A phenylalanine on a helix of the target, a DUF3291 domain-containing protein from an unclassified Sphingomonas, marks the site where a 92-residue minibinder sits. Every structure and binding effect described here comes from computed models of the complex, not from measurement.

Target: MTASFVLSVTRFRVRSLRFLPFFMIHAQRSLVQIRRAEGYLGGALRHDRDHAYWTASVWRNEAALLAYVTSGAHRSAMPKMTEWGDEASTVRWDQDSAALPSWPEAIERMRRDGRAMPLRHPGSAHAALAFADSEPAQMARI

Starting binder: MKKLTLEEAEKRFEKFIETGEFVGEEDYNVIAPFAAAFLAILEDDEEDREEFIEMAKEGLEDLGYKFKGKEDFLEFLVNFIEEHPELYEKIQ

A model of the two together, with the target as the first chain:
């Protein structure tokens, strides 16, 4: 029986910079939550020059990831994200180790296998995940 | 970061909401506490509202502003929000 870990990568971009501080406050609350989440094994953040915000996380199993996503600060933030964003997507996969992907790998998986999340004001690149390449402005471990 | 009066910090936030542009890279620390204050007003859930209030207070205190207590701070927040009704609409 091979142990399997769940990787989750999300990408979010505000439709206007005026929403960025409000989004970042919600993001900060989600980080406090994730550090306490059962089954969370590690994560990383990336904020691009075009203000896309990436999160990568690794989980003991899918149930742990789903418990995090559907509760607390993360759940409370979702309605605002649908209003404030013009691009939002997620991708998940299983792997044999708890290693986080490199950002080039995470981005490639998002383009190839990602799913666009519902938004009220989607940008033209949203549905097809045709987001542009952008250089990182900031990266950190969680 | 240069020391701003509270009134100057409020004007930085107002300008940011109107223009969608930061004046400088350190402006986030000035703007974020006011953003938390507006989130507190928008939030229906009591526990989340209290958290946003505390975030706003902590952020302003980190910039060097002082309040006598929670009620003093809440009075400040109410006055700030009431003086800026158009900004409230822009962040919904």
């Amino acid at each position: 029986m091979t142990a399997s870990f769940v990787l989750s990568v999300t990408r979010f971009r505000v439709r206007s910079l005026r929403f960025l501080p409000f989004f970042m406050i919600h993001a900060q609350r989600s980080l406090v939550q994730i550090r306490r989440a059962e089954g969370y094994l590690g994560g990383a953040l990336r904020h691009d020059r075009d203000h896309a915000y990436w999160t990568a996380s690794v989980w003991r199993n899918e149930a742990a990831l789903l418990a995090y996503v559907t509760s607390g600060a993360h759940r409370s933030a979702m309605p605002k994200m649908t209003e404030w964003g013009d691009e939002a997507s997620t991708v998940r996969w299983d792997q044999d180790s708890a290693a986080l992907p490199s950002w080039p790998e995470a981005i490639e998986r998002m383009r190839r296998d990602g799913r666009a999340m519902p938004l009220r004001h989607p940008g033209s690149a949203h549905a097809a995940l045709a987001f542009a390449d952008s250089e990182p402005a900031q990266m950190a471990r969680i | 970061m240069k020391k701003l009066t509270l009134e100057e910090a409020e004007k930085r936030f107002e300008k940011f909401i109107e223009t969608g542009e930061f004046v400088g890279e350190e402006d986030y620390n000035v703007i974020a506490p006011f953003a938390a204050a507006f989130l507190a007003i928008l939030e229906d859930d009591e526990e989340d509202r209290e958290e946003f209030i505390e975030m706003a207070k902590e952020g302003l205190e980190d910039l060097g502003y002082k309040f006598k207590g929670k009620e003093d701070f809440l009075e400040f927040l109410v006055n700030f929000i009431e003086e800026h009704p158009e900004l409230y609409e822009k962040i919904q």

Each candidate makes substitutions in the running best, initially this starting binder.

Q: Binder Ala32 grazes target Ile25, and Lys57 has no steady contact. Will the target be bound less tightly after Ala32→Leu + Lys57→Met?

A: No, more tightly, by prediction, and both substitutions carry forward. Leu32 rests against target Pro21 and Ile25, probably filling spare hydrophobic space, though Met57, still out of contact, may contribute.

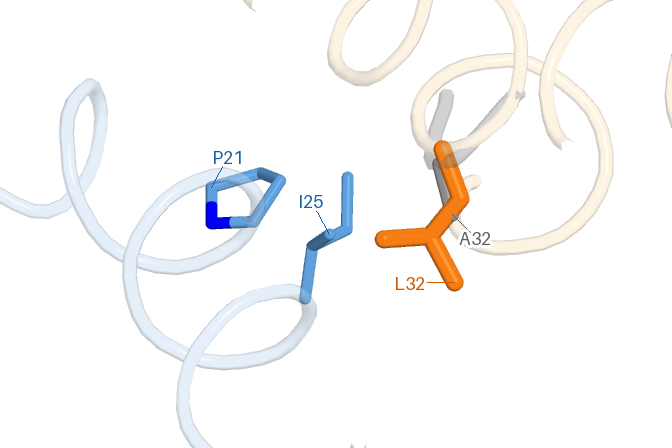
Ala32→Leu beside target Pro21 and Ile25, with the old side chain gray, the new orange and target residues blue. Each close-up shows one of several predicted models, with close polar atoms joined by dashes; the discussion ignores those that don't recur across predictions.

Q: Binder Tyr28 brushes target Leu20 and Met24, while Asp48 salt-bridges target Arg29 and hydrogen-bonds to Ser76. Would ordering Tyr28→Ala + Asp48→Glu give me a better binder?

A: No, a worse one is predicted. Glu48 keeps both bonds but Ala28 loses contact, so the missing ring may be responsible.

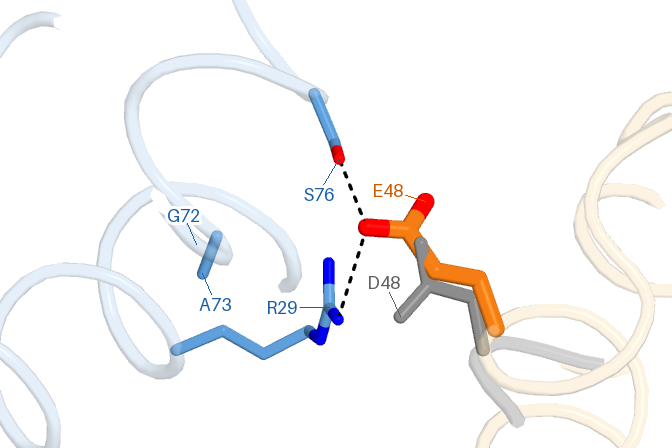
Asp48→Glu beside target Arg29 and Ser76.

Q: Binder Phe34 has no steady contact, and Phe52 lies against target Ile25 and Arg29. Is Phe34→Tyr + Phe52→Val a gain-of-affinity pair?

A: No, predicted affinity falls sharply. No reliable binding arrangement emerges, so blaming the smaller valine is only a guess.

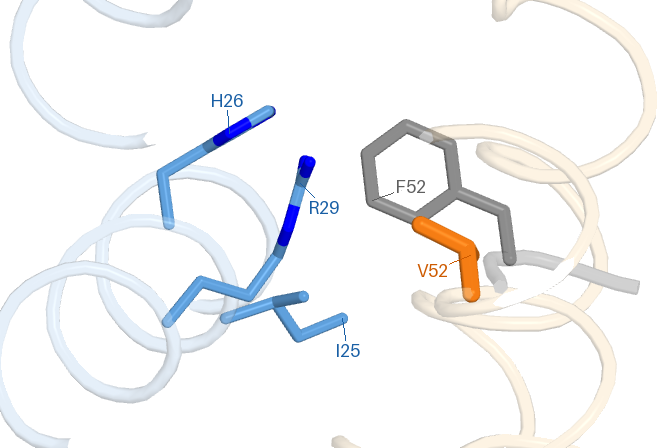
Phe52→Val beside target Ile25, His26 and Arg29.

Q: Binder Tyr28 skims target Leu20 and Met24, while Ile91 touches target Phe22 and makes a backbone hydrogen bond with Trp84. Will binding loosen after Tyr28→Gly + Ile91→Leu?

A: Yes, greatly, in the model. Gly28 makes no steady contact, and Leu91 keeps Phe22 but loses the hydrogen bond. Glycine may also destabilize the binder's second helix.

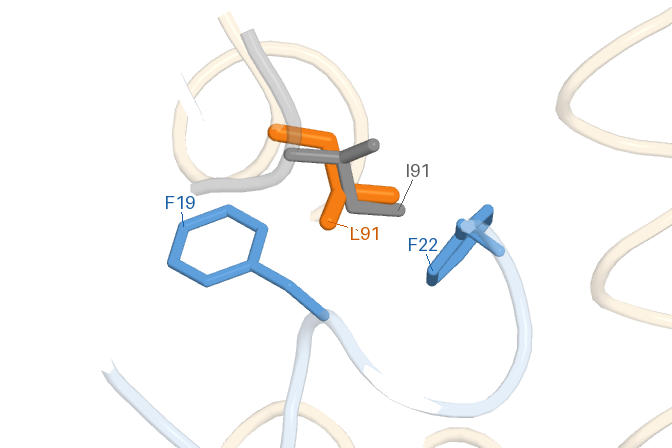
Ile91→Leu beside target Phe19 and Phe22.

Q: Binder Leu32 touches target Pro21 and Ile25, and Leu39 nestles among target Phe22, Ile25, His26 and Trp84. Would Leu32→Ile + Leu39→Phe give me a better binder?

A: No, a far worse one is predicted, with no dependable placement. Both positions stay hydrophobic, suggesting that shape matters here.

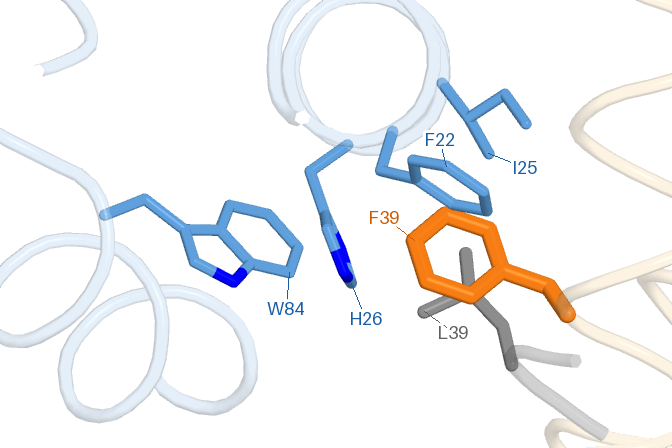
Leu39→Phe beside target Phe22, Ile25, His26 and Trp84.

Q: In the binder's loops, Gly20 grazes target Ser16, Leu17 and Arg18, while His84 has no steady contact. Does Gly20→Glu + His84→Arg gain affinity?

A: Yes, predicted affinity improves, and both are kept. Glu20 hydrogen-bonds to target Ser16 and the Leu17 backbone and salt-bridges Arg18, which trades backbone bonds with binder Ile17 and Glu18 for one with Lys90. Arg84 stays out of contact, making the glutamate the likelier contributor.

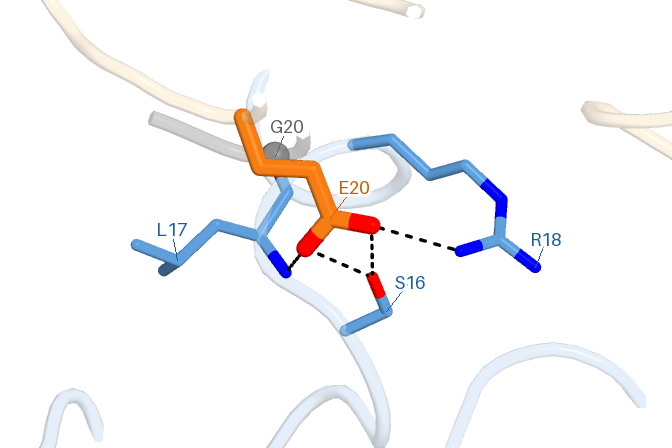
Gly20→Glu beside target Ser16, Leu17 and Arg18.

Q: Binder Ala35 sits against target Pro21 and Phe22, and Ile91 meets target Phe22 and Trp84. Will the target be bound less tightly after Ala35→Leu + Ile91→Val?

A: Yes, far less tightly, by prediction. The binder finds no convincing position, perhaps because leucine overfills the alanine's space.

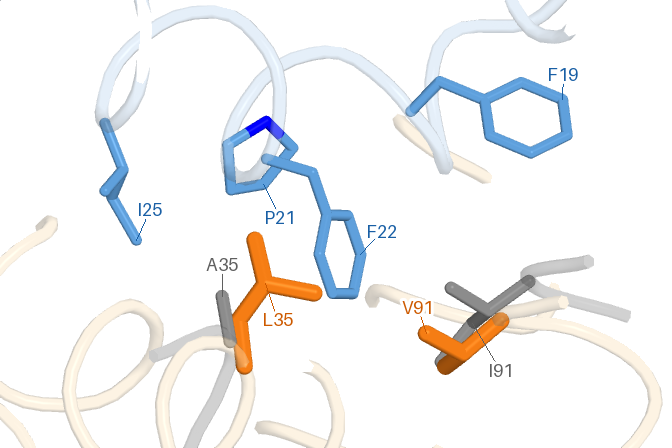
Ala35→Leu + Ile91→Val laid onto the earlier design's pose, beside target Phe19, Pro21, Phe22 and Ile25.

Q: Binder Glu51 salt-bridges target Arg29, and Ile91 contacts target Phe22 and Trp84. Would ordering Glu51→Asp + Ile91→Leu improve on what I have?

A: No, the modelled binder is worse. Asp51 keeps the bridge, while Leu91 adds target Phe19 but loses the backbone bond with Trp84, possibly a poor trade.

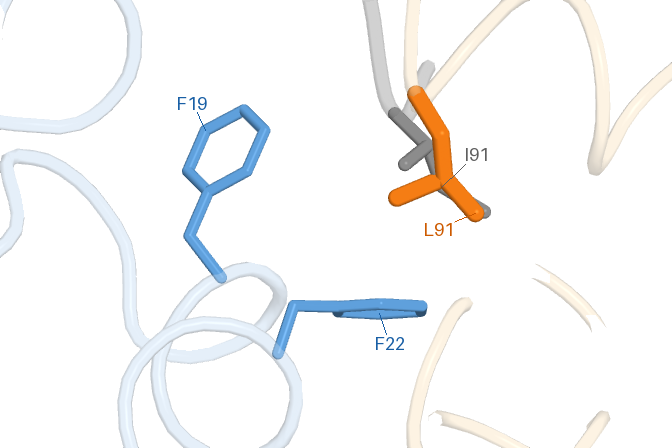
Ile91→Leu beside target Phe19 and Phe22.

Q: Binder Glu20 and Glu51 pair with target Arg18 and Arg29, respectively. Is Glu20→Asp + Glu51→Lys a gain-of-affinity pair?

A: No, it greatly reduces predicted affinity. Asp20 keeps its salt bridge, but Lys51 hardly meets Arg29, plausibly because like charges repel. Binder Phe13 also loses target Phe22.

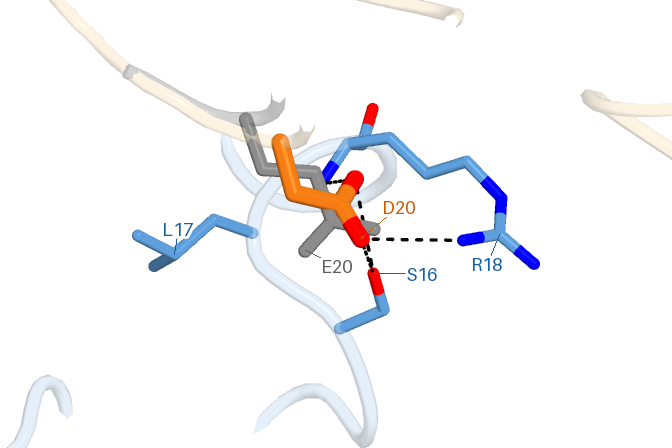
Glu20→Asp beside target Ser16, Leu17 and Arg18.

Q: Binder Ile81 and Tyr88 lack steady target contacts. Will binding loosen after Ile81→Val + Tyr88→Leu?

A: No, it is predicted to tighten, and this candidate becomes the running best. Neither new residue engages the target, so contacts do not explain the gain.

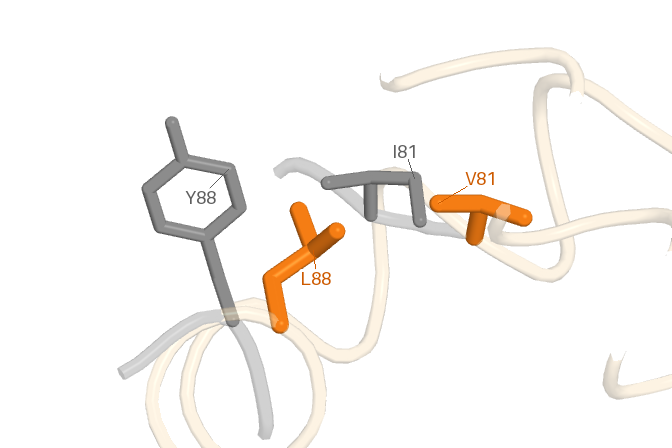
Ile81→Val + Tyr88→Leu, with no target residue near enough to draw.

Q: Binder Ala35 touches target Phe22, and Glu51 pairs with target Arg29. Would Ala35→Ile + Glu51→Asp give me a better binder?

A: No, a much worse one is expected, with no trustworthy placement. Crowding at position 35 is again plausible, though neither enlargement is tested alone.

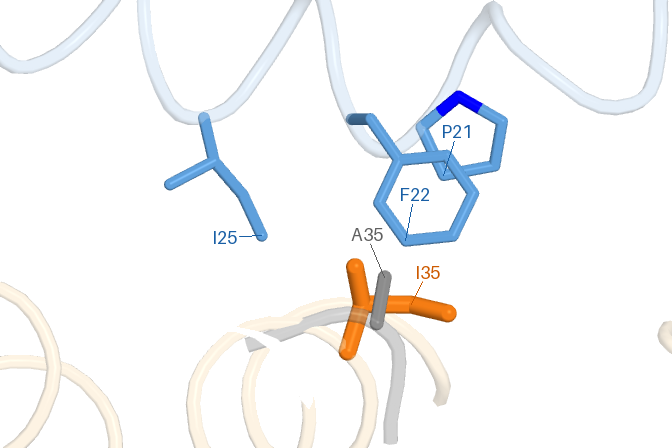
Ala35→Ile beside target Pro21, Phe22 and Ile25.

Q: Binder Phe13 leans on target Phe22, and Ala36 grazes target Ile25. Does Phe13→Ala + Ala36→Glu gain affinity?

A: No, computed affinity drops steeply, and the complex becomes uncertain. Removing an aromatic contact and placing charge beside a hydrophobic patch could both hurt.

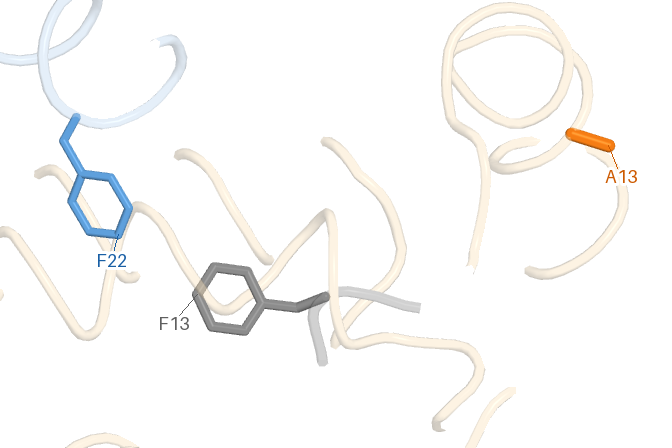
Phe13→Ala laid onto the earlier design's pose, beside target Phe22.

Q: Binder Asn29 has no steady contact, and Phe52 covers target Ile25 and Arg29. Will the target be held less tightly after Asn29→Asp + Phe52→Val?

A: Yes, far less tightly, in the model. Asp29 stays out of contact, and Val52 keeps only Arg29. New contacts elsewhere apparently cannot replace the ring's cover of Ile25.

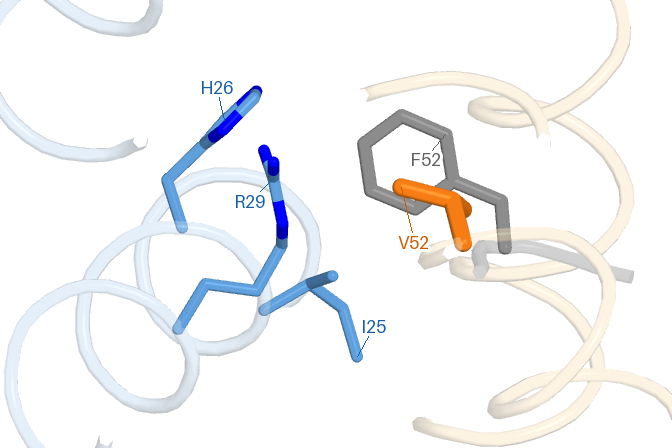
Phe52→Val beside target Ile25, His26 and Arg29.

Q: Binder Glu20 bonds with target Ser16 and Arg18, and Ile91 meets target Phe22 and Trp84. Would ordering Glu20→Gly + Ile91→Leu get me a better binder?

A: No, a far worse one is predicted. Leu91 keeps both contacts and adds target Phe19, while Gly20 only skims the target. Losing the glutamate's bonds is the likelier cause.

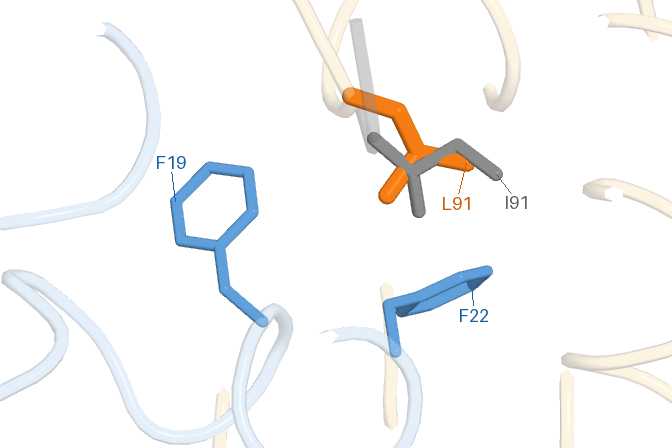
Ile91→Leu beside target Phe19 and Phe22.

Q: Binder Glu51 salt-bridges target Arg29, and Phe52 touches both that arginine and target Ile25. Is Glu51→Pro + Phe52→Met a gain-of-affinity pair?

A: No, predicted affinity is much lower. Both new residues touch Arg29, but the bridge and the Ile25 contact disappear. Proline may also distort the binder's third helix.

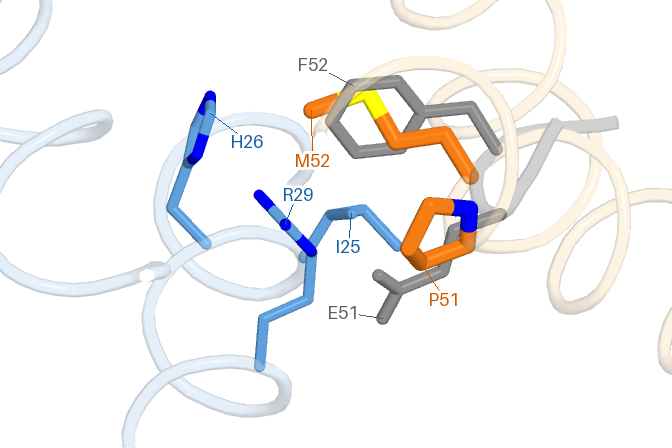
Glu51→Pro + Phe52→Met beside target Ile25, His26 and Arg29.

Q: Binder Tyr28 now rests on target Leu20, and Phe52 on target Ile25 and Arg29. Will binding loosen after Tyr28→Ile + Phe52→Val?

A: Yes, the model expects weaker binding. Ile28 shifts to target Met24, and Val52 misses Ile25, again suggesting that valine is too short.

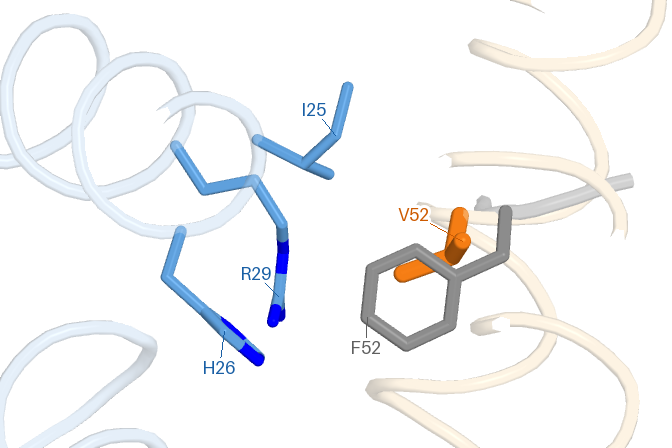
Phe52→Val beside target Ile25, His26 and Arg29.

Q: Binder Leu87 has no steady contact, and Lys90 makes a backbone hydrogen bond with target Arg18. Would Leu87→Val + Lys90→Glu give me a better binder?

A: Yes, a better one is predicted, and both carry forward. Val87 brushes target Phe22, while Glu90 lies against target Arg18 and Phe19 and salt-bridges the arginine. Swapping a like charge for an opposite one probably helps.

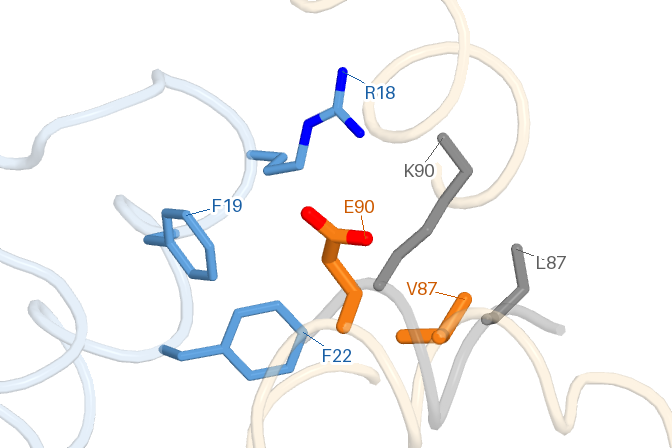
Leu87→Val + Lys90→Glu beside target Arg18, Phe19 and Phe22.

Q: Binder Asp48 and Glu51 both salt-bridge target Arg29, and Asp48 also bonds to target Ser76. Does Asp48→Asn + Glu51→Gln gain affinity?

A: No, predicted affinity is about unchanged, so the running best stays. Both amides hydrogen-bond to Arg29, and Asn48 keeps Ser76, suggesting that neutral partners suffice here.

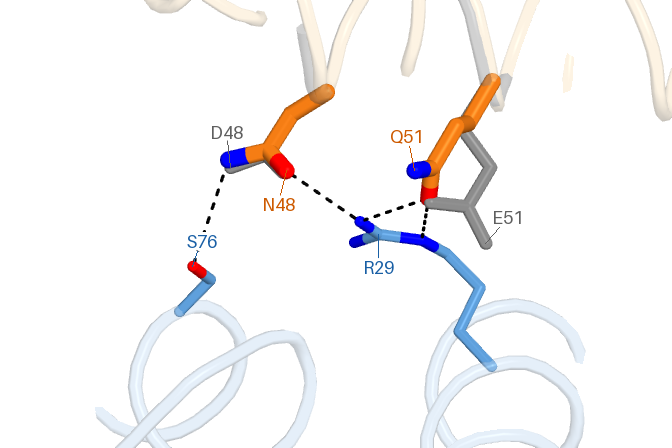
Asp48→Asn + Glu51→Gln beside target Arg29 and Ser76.

The overall best combines Ala32→Leu + Lys57→Met, Gly20→Glu + His84→Arg, Ile81→Val + Tyr88→Leu and Leu87→Val + Lys90→Glu. It is predicted to bind far better than the start, through a confidently modelled interface.

Final binder: MKKLTLEEAEKRFEKFIETEEFVGEEDYNVILPFAAAFLAILEDDEEDREEFIEMAMEGLEDLGYKFKGKEDFLEFLVNFVEERPEVLEEIQ

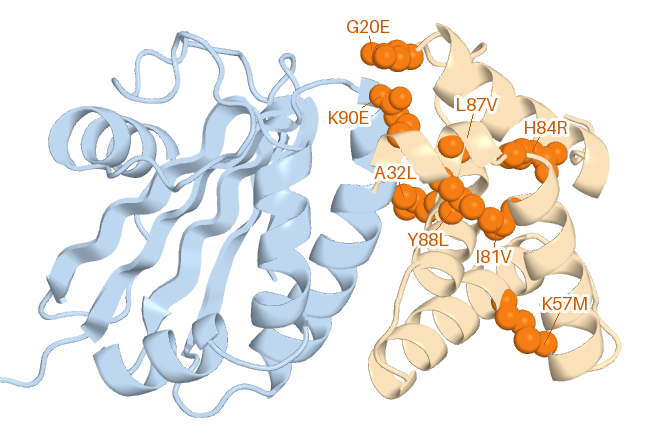
The final complex, with the target pale blue, the binder pale orange and substituted side chains as orange spheres.

The predictions favor a closely fitted hydrophobic face over target Pro21, Phe22 and Ile25. On the binder, that means aromatic rings at 13 and 52, leucines at 32 and 39, a small alanine at 35 and isoleucine at 91, with Tyr28 alongside on target Leu20.

Around that face, they favor binder glutamates at 20 and 90 for target Arg18, and acids or amides at 48 and 51 for target Arg29. They disfavor extra bulk at binder positions 35 and 39, loss of the rings at 13, 28 and 52, negative charge at 36, and lysine or proline at 51. Because every candidate pairs two substitutions, each single-position preference remains an inference.